Researcher: The target is UPF0178 protein RPA2191 from Rhodopseudomonas palustris.

Target sequence: MTDALTRIYVDADACPVKDEVYKVAERHHLPVTLVAGGFIRVPQHPLIERVAAGSGMDAADDWIAERIKPGDIVVTADIPLASRCVKAGATAIAPNGKPFTEESIGMTLAVRNLMTDLRSTGEITGGPRAFSPRDRSTFLSALDSAIRRIARRRAAPT

Starting minibinder: QDEEEILDRLQFYVDYIIEFIEKEDGDEEVEYEYEEGEDEEEIEWSEEEYEFEEEKGDYVYYLTWEYYEDEDGDLIFVLTKFIKRKLKQQQ

Modeller: Every structure and outcome here comes from computation rather than measurement.

Researcher: For the I17Q, F77N mutant, which way does binding move?

Modeller: Downward: predicted binding deteriorates. Binder Ile17 rests against target Pro133 and Ser137, which glutamine only grazes. On the binder's fourth strand, Asn77 adds hydrogen bonds to target Ser137 and Ser141, but these may not repay the lost nonpolar packing.

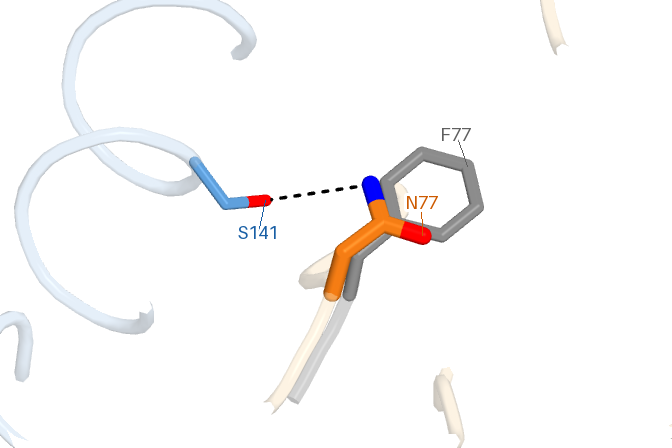
F77N beside target Ser141, with the old side chain gray, the new one orange and target residues blue. Only one of the repeated predictions is pictured each time, with dashes for its possible hydrogen bonds; the text goes by what most predictions agree on, which may be fewer bonds.

Researcher: Would Y13R with Y32K bind better or worse than the running best?

Modeller: Far worse, by prediction. Binder Tyr13, on the helix, lies against target Leu140, Ser141 and Asp144, while binder Tyr32 touches target Pro133. The mutant cannot be placed reliably, so it is only an inference that charged chains replace these rings poorly.

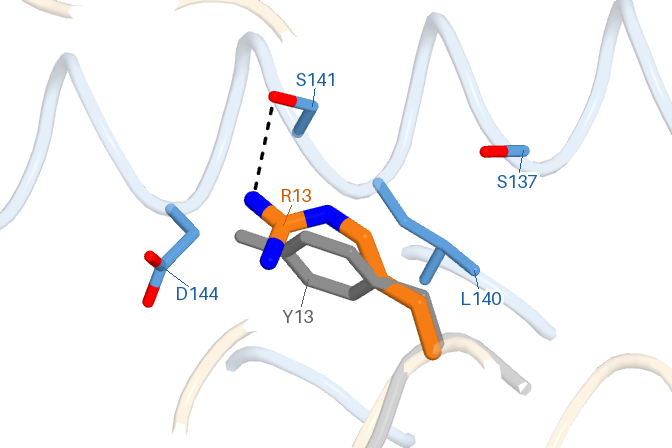
Y13R with target Ser137, Leu140, Ser141 and Asp144.

Researcher: Y13F plus T80V: good idea or bad idea for binding?

Modeller: Neither, really; modelled binding holds steady. Binder Phe13 keeps the ring's packing without the hydrogen bond to target Asp144, suggesting the hydroxyl is dispensable. Binder position 80 hardly reaches target Arg134 either way.

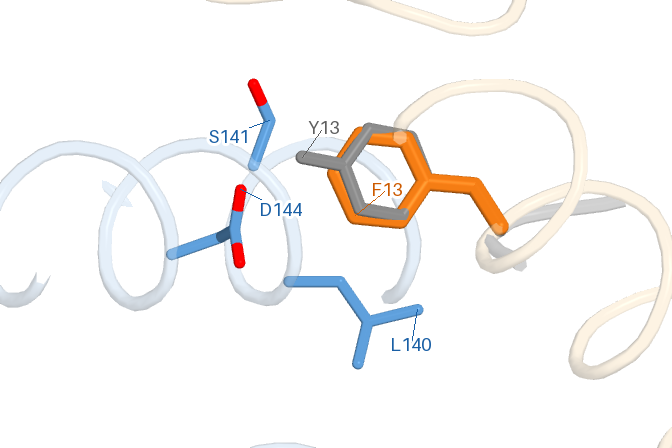
Y13F with target Leu140, Ser141 and Asp144.

Researcher: Is Y13K with D39W likely to strengthen binding?

Modeller: No, it is expected to weaken it greatly. The changes remove the binder's Tyr13 ring and the salt bridge from its loop residue Asp39 to target Lys98. No trustworthy arrangement emerges to show what replaces them.

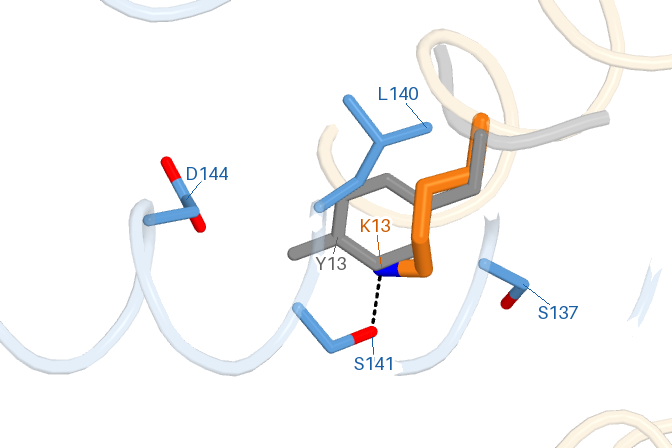
Y13K with target Ser137, Leu140, Ser141 and Asp144.

Researcher: Would swapping the running best for the E36P, G37S, D72F mutant improve our hit?

Modeller: Yes, a large predicted improvement, and it becomes the running best. Binder loop residue 72 gives up salt bridges to target Arg149 and Arg153 and lays its new ring against Pro99 and Arg149. Proline and an arginine's stem both offer carbon surface, plausibly explaining the gain. Binder Pro36 only brushes target Arg134 and binder Ser37 makes no lasting contact, but either could help by shaping their loop.

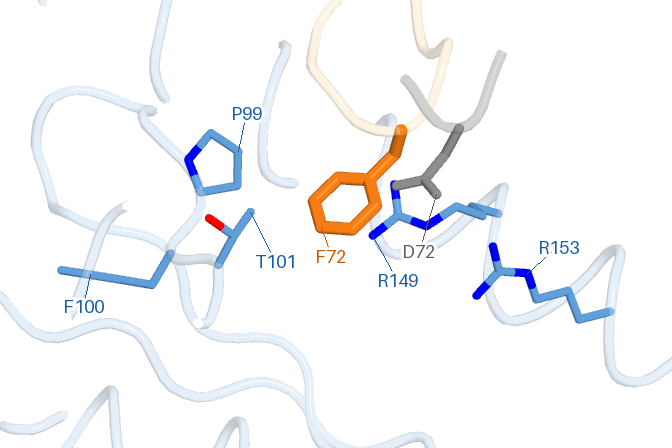
D72F with target Pro99, Phe100, Thr101, Arg149 and Arg153.

Researcher: Is the Y13N, I76Y mutant going to bind worse?

Modeller: Yes, much worse in the prediction. Binder Asn13 hydrogen-bonds to target Ser137 but loses Tyr13's hold on target Ser141 and Asp144. Binder Tyr76 stays against target Ala142 and adds a hydrogen bond to Arg149, apparently too little compensation.

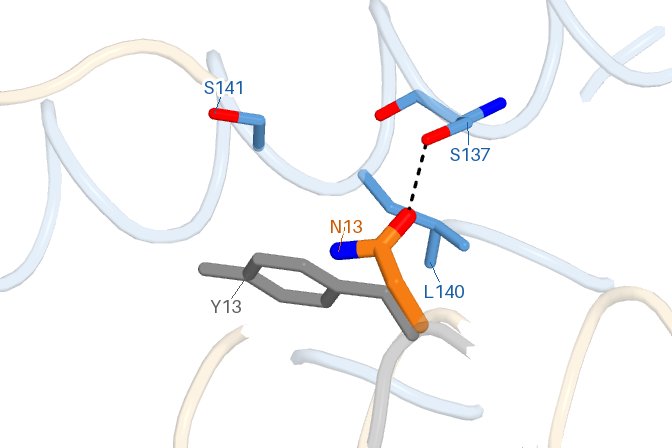
Y13N with target Ser137, Leu140 and Ser141, the old binder overlaid on the new pose.

Researcher: For Y13N with F77Y, in which direction does binding go?

Modeller: Downward: computed binding weakens. Binder Tyr77 retains its backbone hydrogen bond to target Ser141 and adds packing there. Binder Asn13 again leaves target Asp144, so the small polar replacement is the likelier culprit, though it is not isolated.

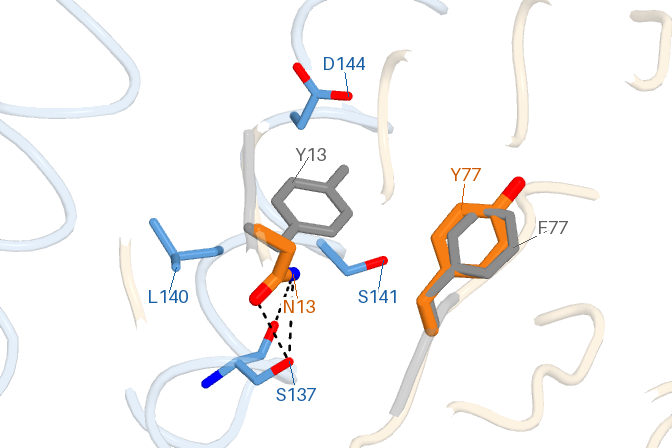
Y13N and F77Y with target Ser137, Leu140, Ser141 and Asp144.

Researcher: Would F20Y, Y34F and L87P together bind better or worse than the running best?

Modeller: Neither; predicted binding is about the same. Binder Tyr20 adds a hydrogen bond to target Arg136, which the ring already touches. Binder Phe34 covers target Pro133 and Arg134 as tyrosine does, and binder position 87 stays off the interface.

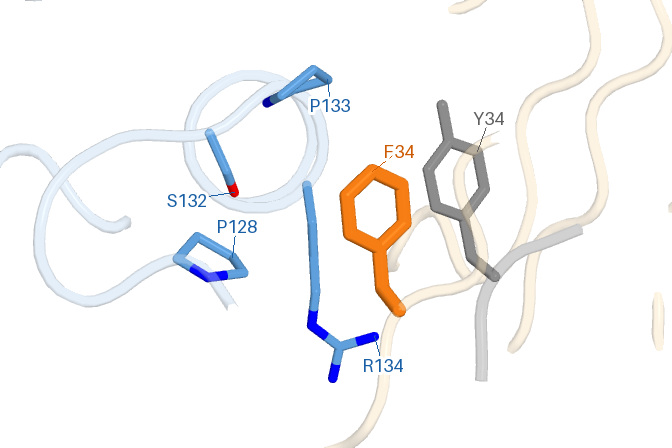
Y34F with target Pro128, Ser132, Pro133 and Arg134.

Researcher: Y34F, F72D and T80V: good idea or bad?

Modeller: Bad idea; modelled binding drops. Binder Asp72 regains a salt bridge to target Arg149 but abandons Pro99. Binder positions 34 and 80 keep their contacts, which points toward the missing ring at 72.

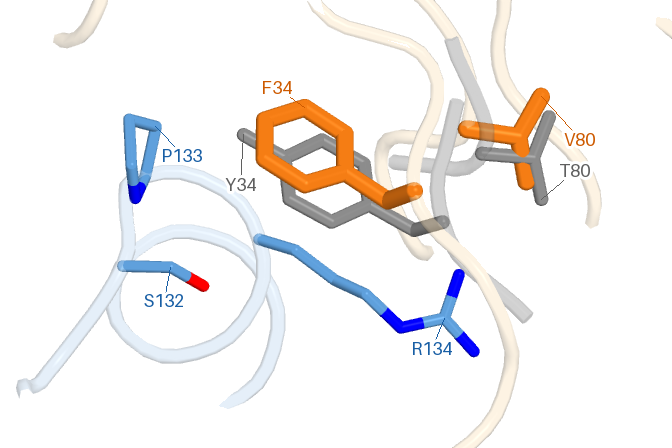
Y34F and T80V with target Ser132, Pro133 and Arg134.

Researcher: Is I21A with L79W likely to strengthen binding?

Modeller: No, predicted binding falls sharply. Alanine at binder position 21 no longer reaches target Pro133. Binder Trp79 gains contact with target Ser137 but loses leucine's backbone hydrogen bond to Arg134, perhaps because its bulk displaces the strand.

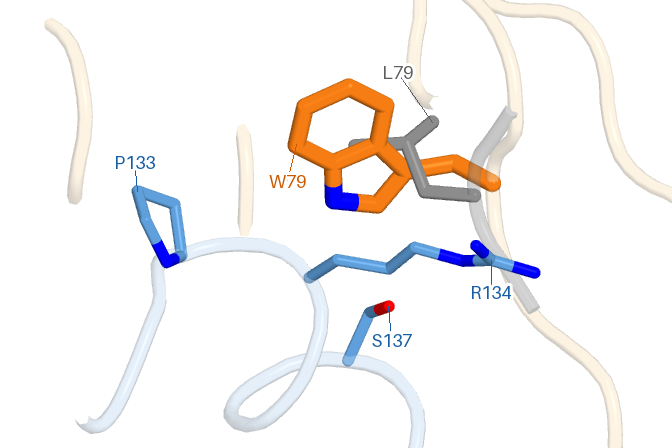
L79W with target Pro133, Arg134 and Ser137.

Researcher: Would trading the running best for F20R with V78R improve our hit?

Modeller: No, it is a predicted setback. Binder Arg20 forms a salt bridge with target Asp19, but sits beside target Arg136, and binder Arg78 approaches target Arg134. Both put positive charge where a nonpolar group met an arginine, so repulsion is a reasonable explanation.

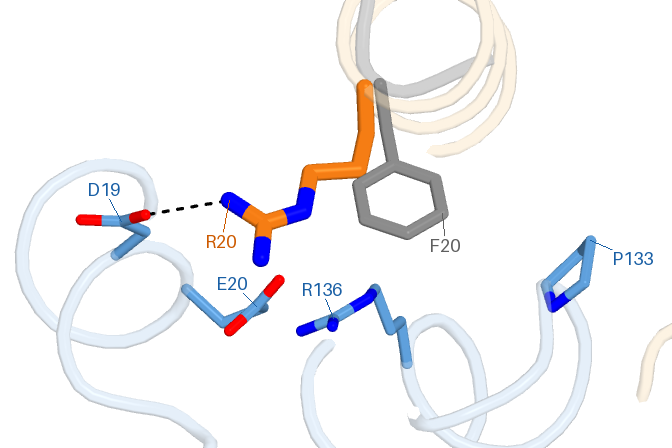
F20R with target Asp19, Glu20, Pro133 and Arg136.

Researcher: Is the F20Y, T80S mutant going to bind worse?

Modeller: No, slightly better by prediction, making it the running best. Binder Tyr20 keeps its ring against target Arg136 and adds a hydrogen bond, while binder Ser80, like threonine, only skims target Arg134. The bond may help, though F20Y also appears in an earlier neutral mutant.

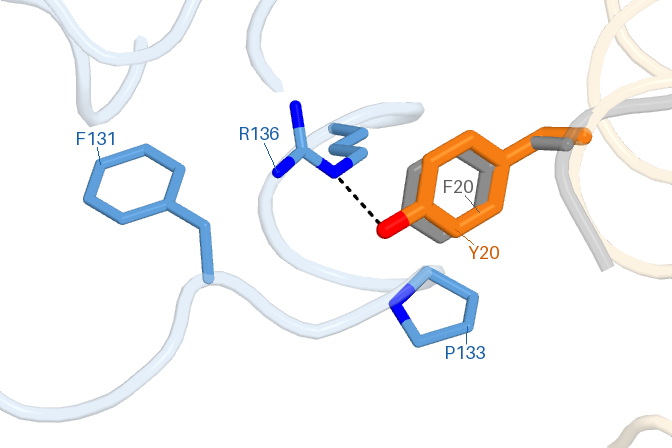
F20Y with target Phe131, Pro133 and Arg136.

Researcher: For F12W with Y16I, which way does binding shift?

Modeller: Downward: predicted binding deteriorates. Binder Trp12 covers the same target residues as phenylalanine: Lys23, Val24 and Arg27. Binder Ile16 loses tyrosine's packing and hydrogen bond with target Glu20, probably the greater cost.

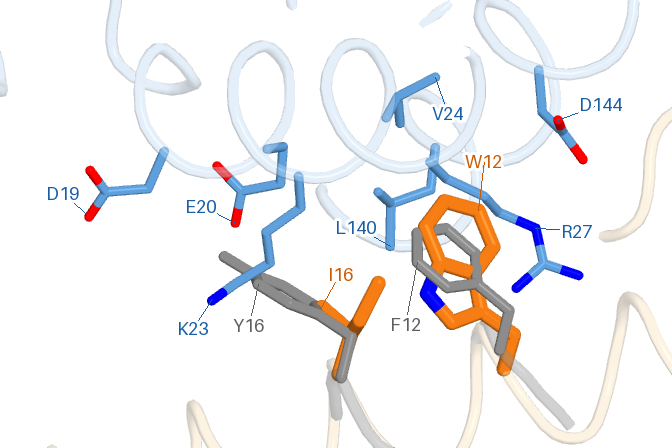
F12W and Y16I with target Glu20, Lys23, Val24, Arg27 and Leu140.

Researcher: Would the R9N, F12Q, Y34F mutant bind better or worse than the running best?

Modeller: Far worse, as modelled. Binder Asn9 offers hydrogen bonds in place of arginine's salt bridge to target Asp144. Binder Gln12 keeps target Arg27 but leaves Lys23 and Val24. Binder Phe34 adds contact with target Pro133, so the damage probably lies on the binder's helix.

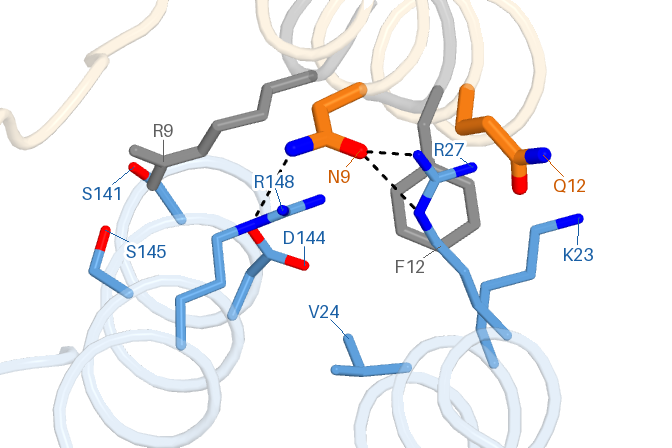
R9N and F12Q with target Lys23, Val24, Arg27, Asp144 and Arg148.

Researcher: R9F, Y13M and F72D: good idea or bad for binding?

Modeller: Neither; predicted binding holds steady. Binder Phe9 replaces the salt bridge with packing against target Arg27, Ser141 and Asp144, and binder Met13 still covers target Leu140 and Ser141. Binder Asp72 exchanges target Pro99 for a salt bridge to Arg149. The new helix packing might offset losing that loop ring.

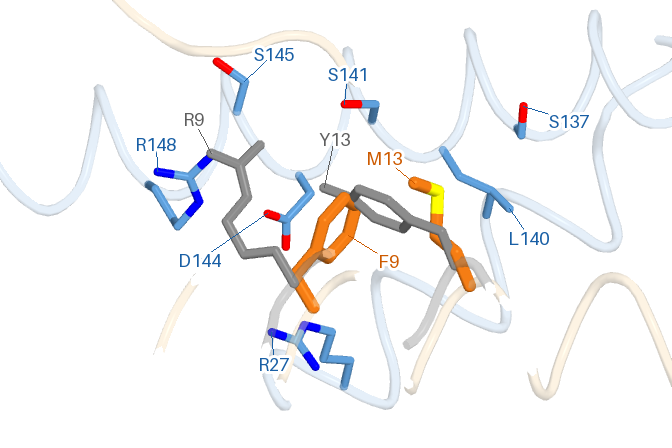
R9F and Y13M with target Arg27, Ser137, Leu140, Ser141 and Asp144.

Researcher: Is I17M with Y34F likely to strengthen binding?

Modeller: Yes, predicted binding strengthens, and this becomes the running best. Binder Met17 keeps isoleucine's contacts with target Pro133 and Ser137 and extends to Leu140. Binder Phe34 touches target Pro133 as well as Arg134. Earlier mutants carrying Y34F show no gain, so methionine's longer, flexible chain seems the likelier contributor, although neither change is tested alone.

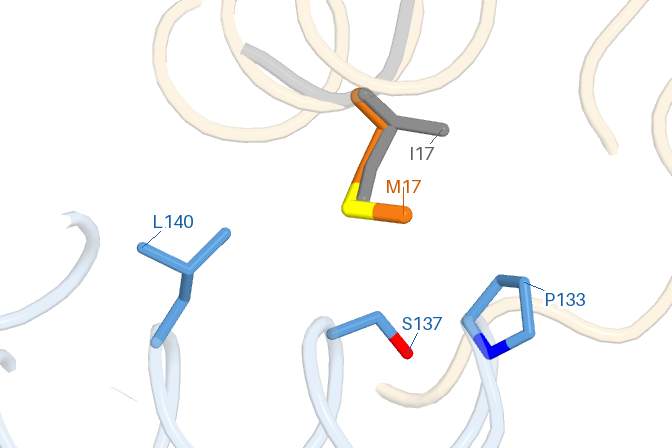
I17M with target Pro133, Ser137 and Leu140.

Researcher: Would replacing the running best with the F72D, V78F mutant improve our hit?

Modeller: No, it is a computed setback. Binder Asp72 forms salt bridges to target Arg149 and Arg153 but loses the ring's contacts with Pro99 and Thr101. Binder Phe78 meets target Arg134 and Thr138 just as valine does, so the lost loop packing is again the main suspect.

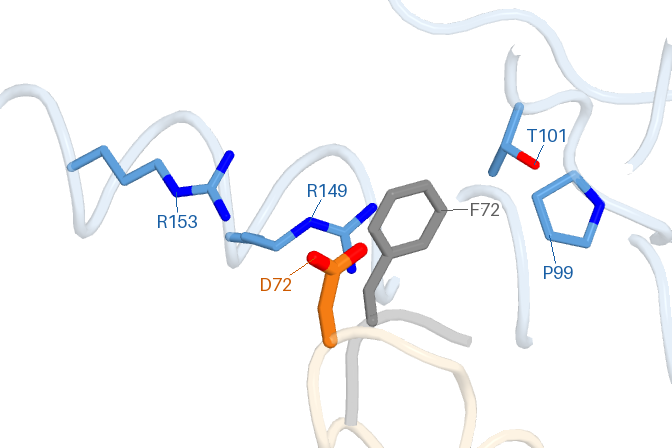
F72D with target Pro99, Thr101, Arg149 and Arg153.

Researcher: Which design comes out best overall?

Modeller: The one carrying I17M, F20Y, Y34F, E36P, G37S, D72F and T80S. It is predicted to bind far better than the start, with a confidently modelled interface.

Final sequence: QDEEEILDRLQFYVDYMIEYIEKEDGDEEVEYEFEPSEDEEEIEWSEEEYEFEEEKGDYVYYLTWEYYEDEFGDLIFVLSKFIKRKLKQQQ

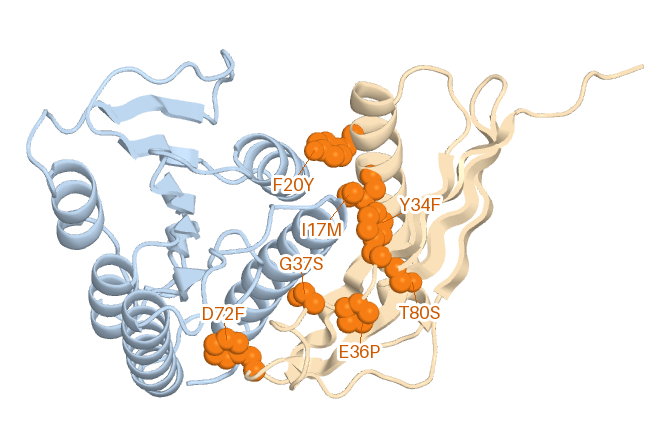
The final complex, with the target pale blue, the binder pale orange and side chains that differ from the start as orange spheres.

Researcher: What does this target want from a binder?

Modeller: The changes come in groups, so individual roles are inferred. Along the binder's helix, the predictions favor substantial nonpolar side chains: phenylalanine at 12 against target Lys23, Val24 and Arg27, a ring or possibly methionine at 13 over target Leu140, and methionine at 17 spanning target Pro133 to Leu140. Tyrosines at binder positions 16 and 20 combine packing with hydrogen bonds to target Glu20 and Arg136, respectively. Binder Arg9 pairs with target Asp144, though a ring may serve there too.

Elsewhere, they favor phenylalanine at binder position 72 against target Pro99 and Arg149, and backbone hydrogen bonds from binder residues 75, 77 and 79 to target Ser145, Ser141 and Arg134. They disfavor positive or small polar residues at binder position 13, glutamine at 12 or 17, arginines facing the target's arginines, and shrinking 21 while enlarging 79. Extra polar contacts generally do not appear to repay lost packing.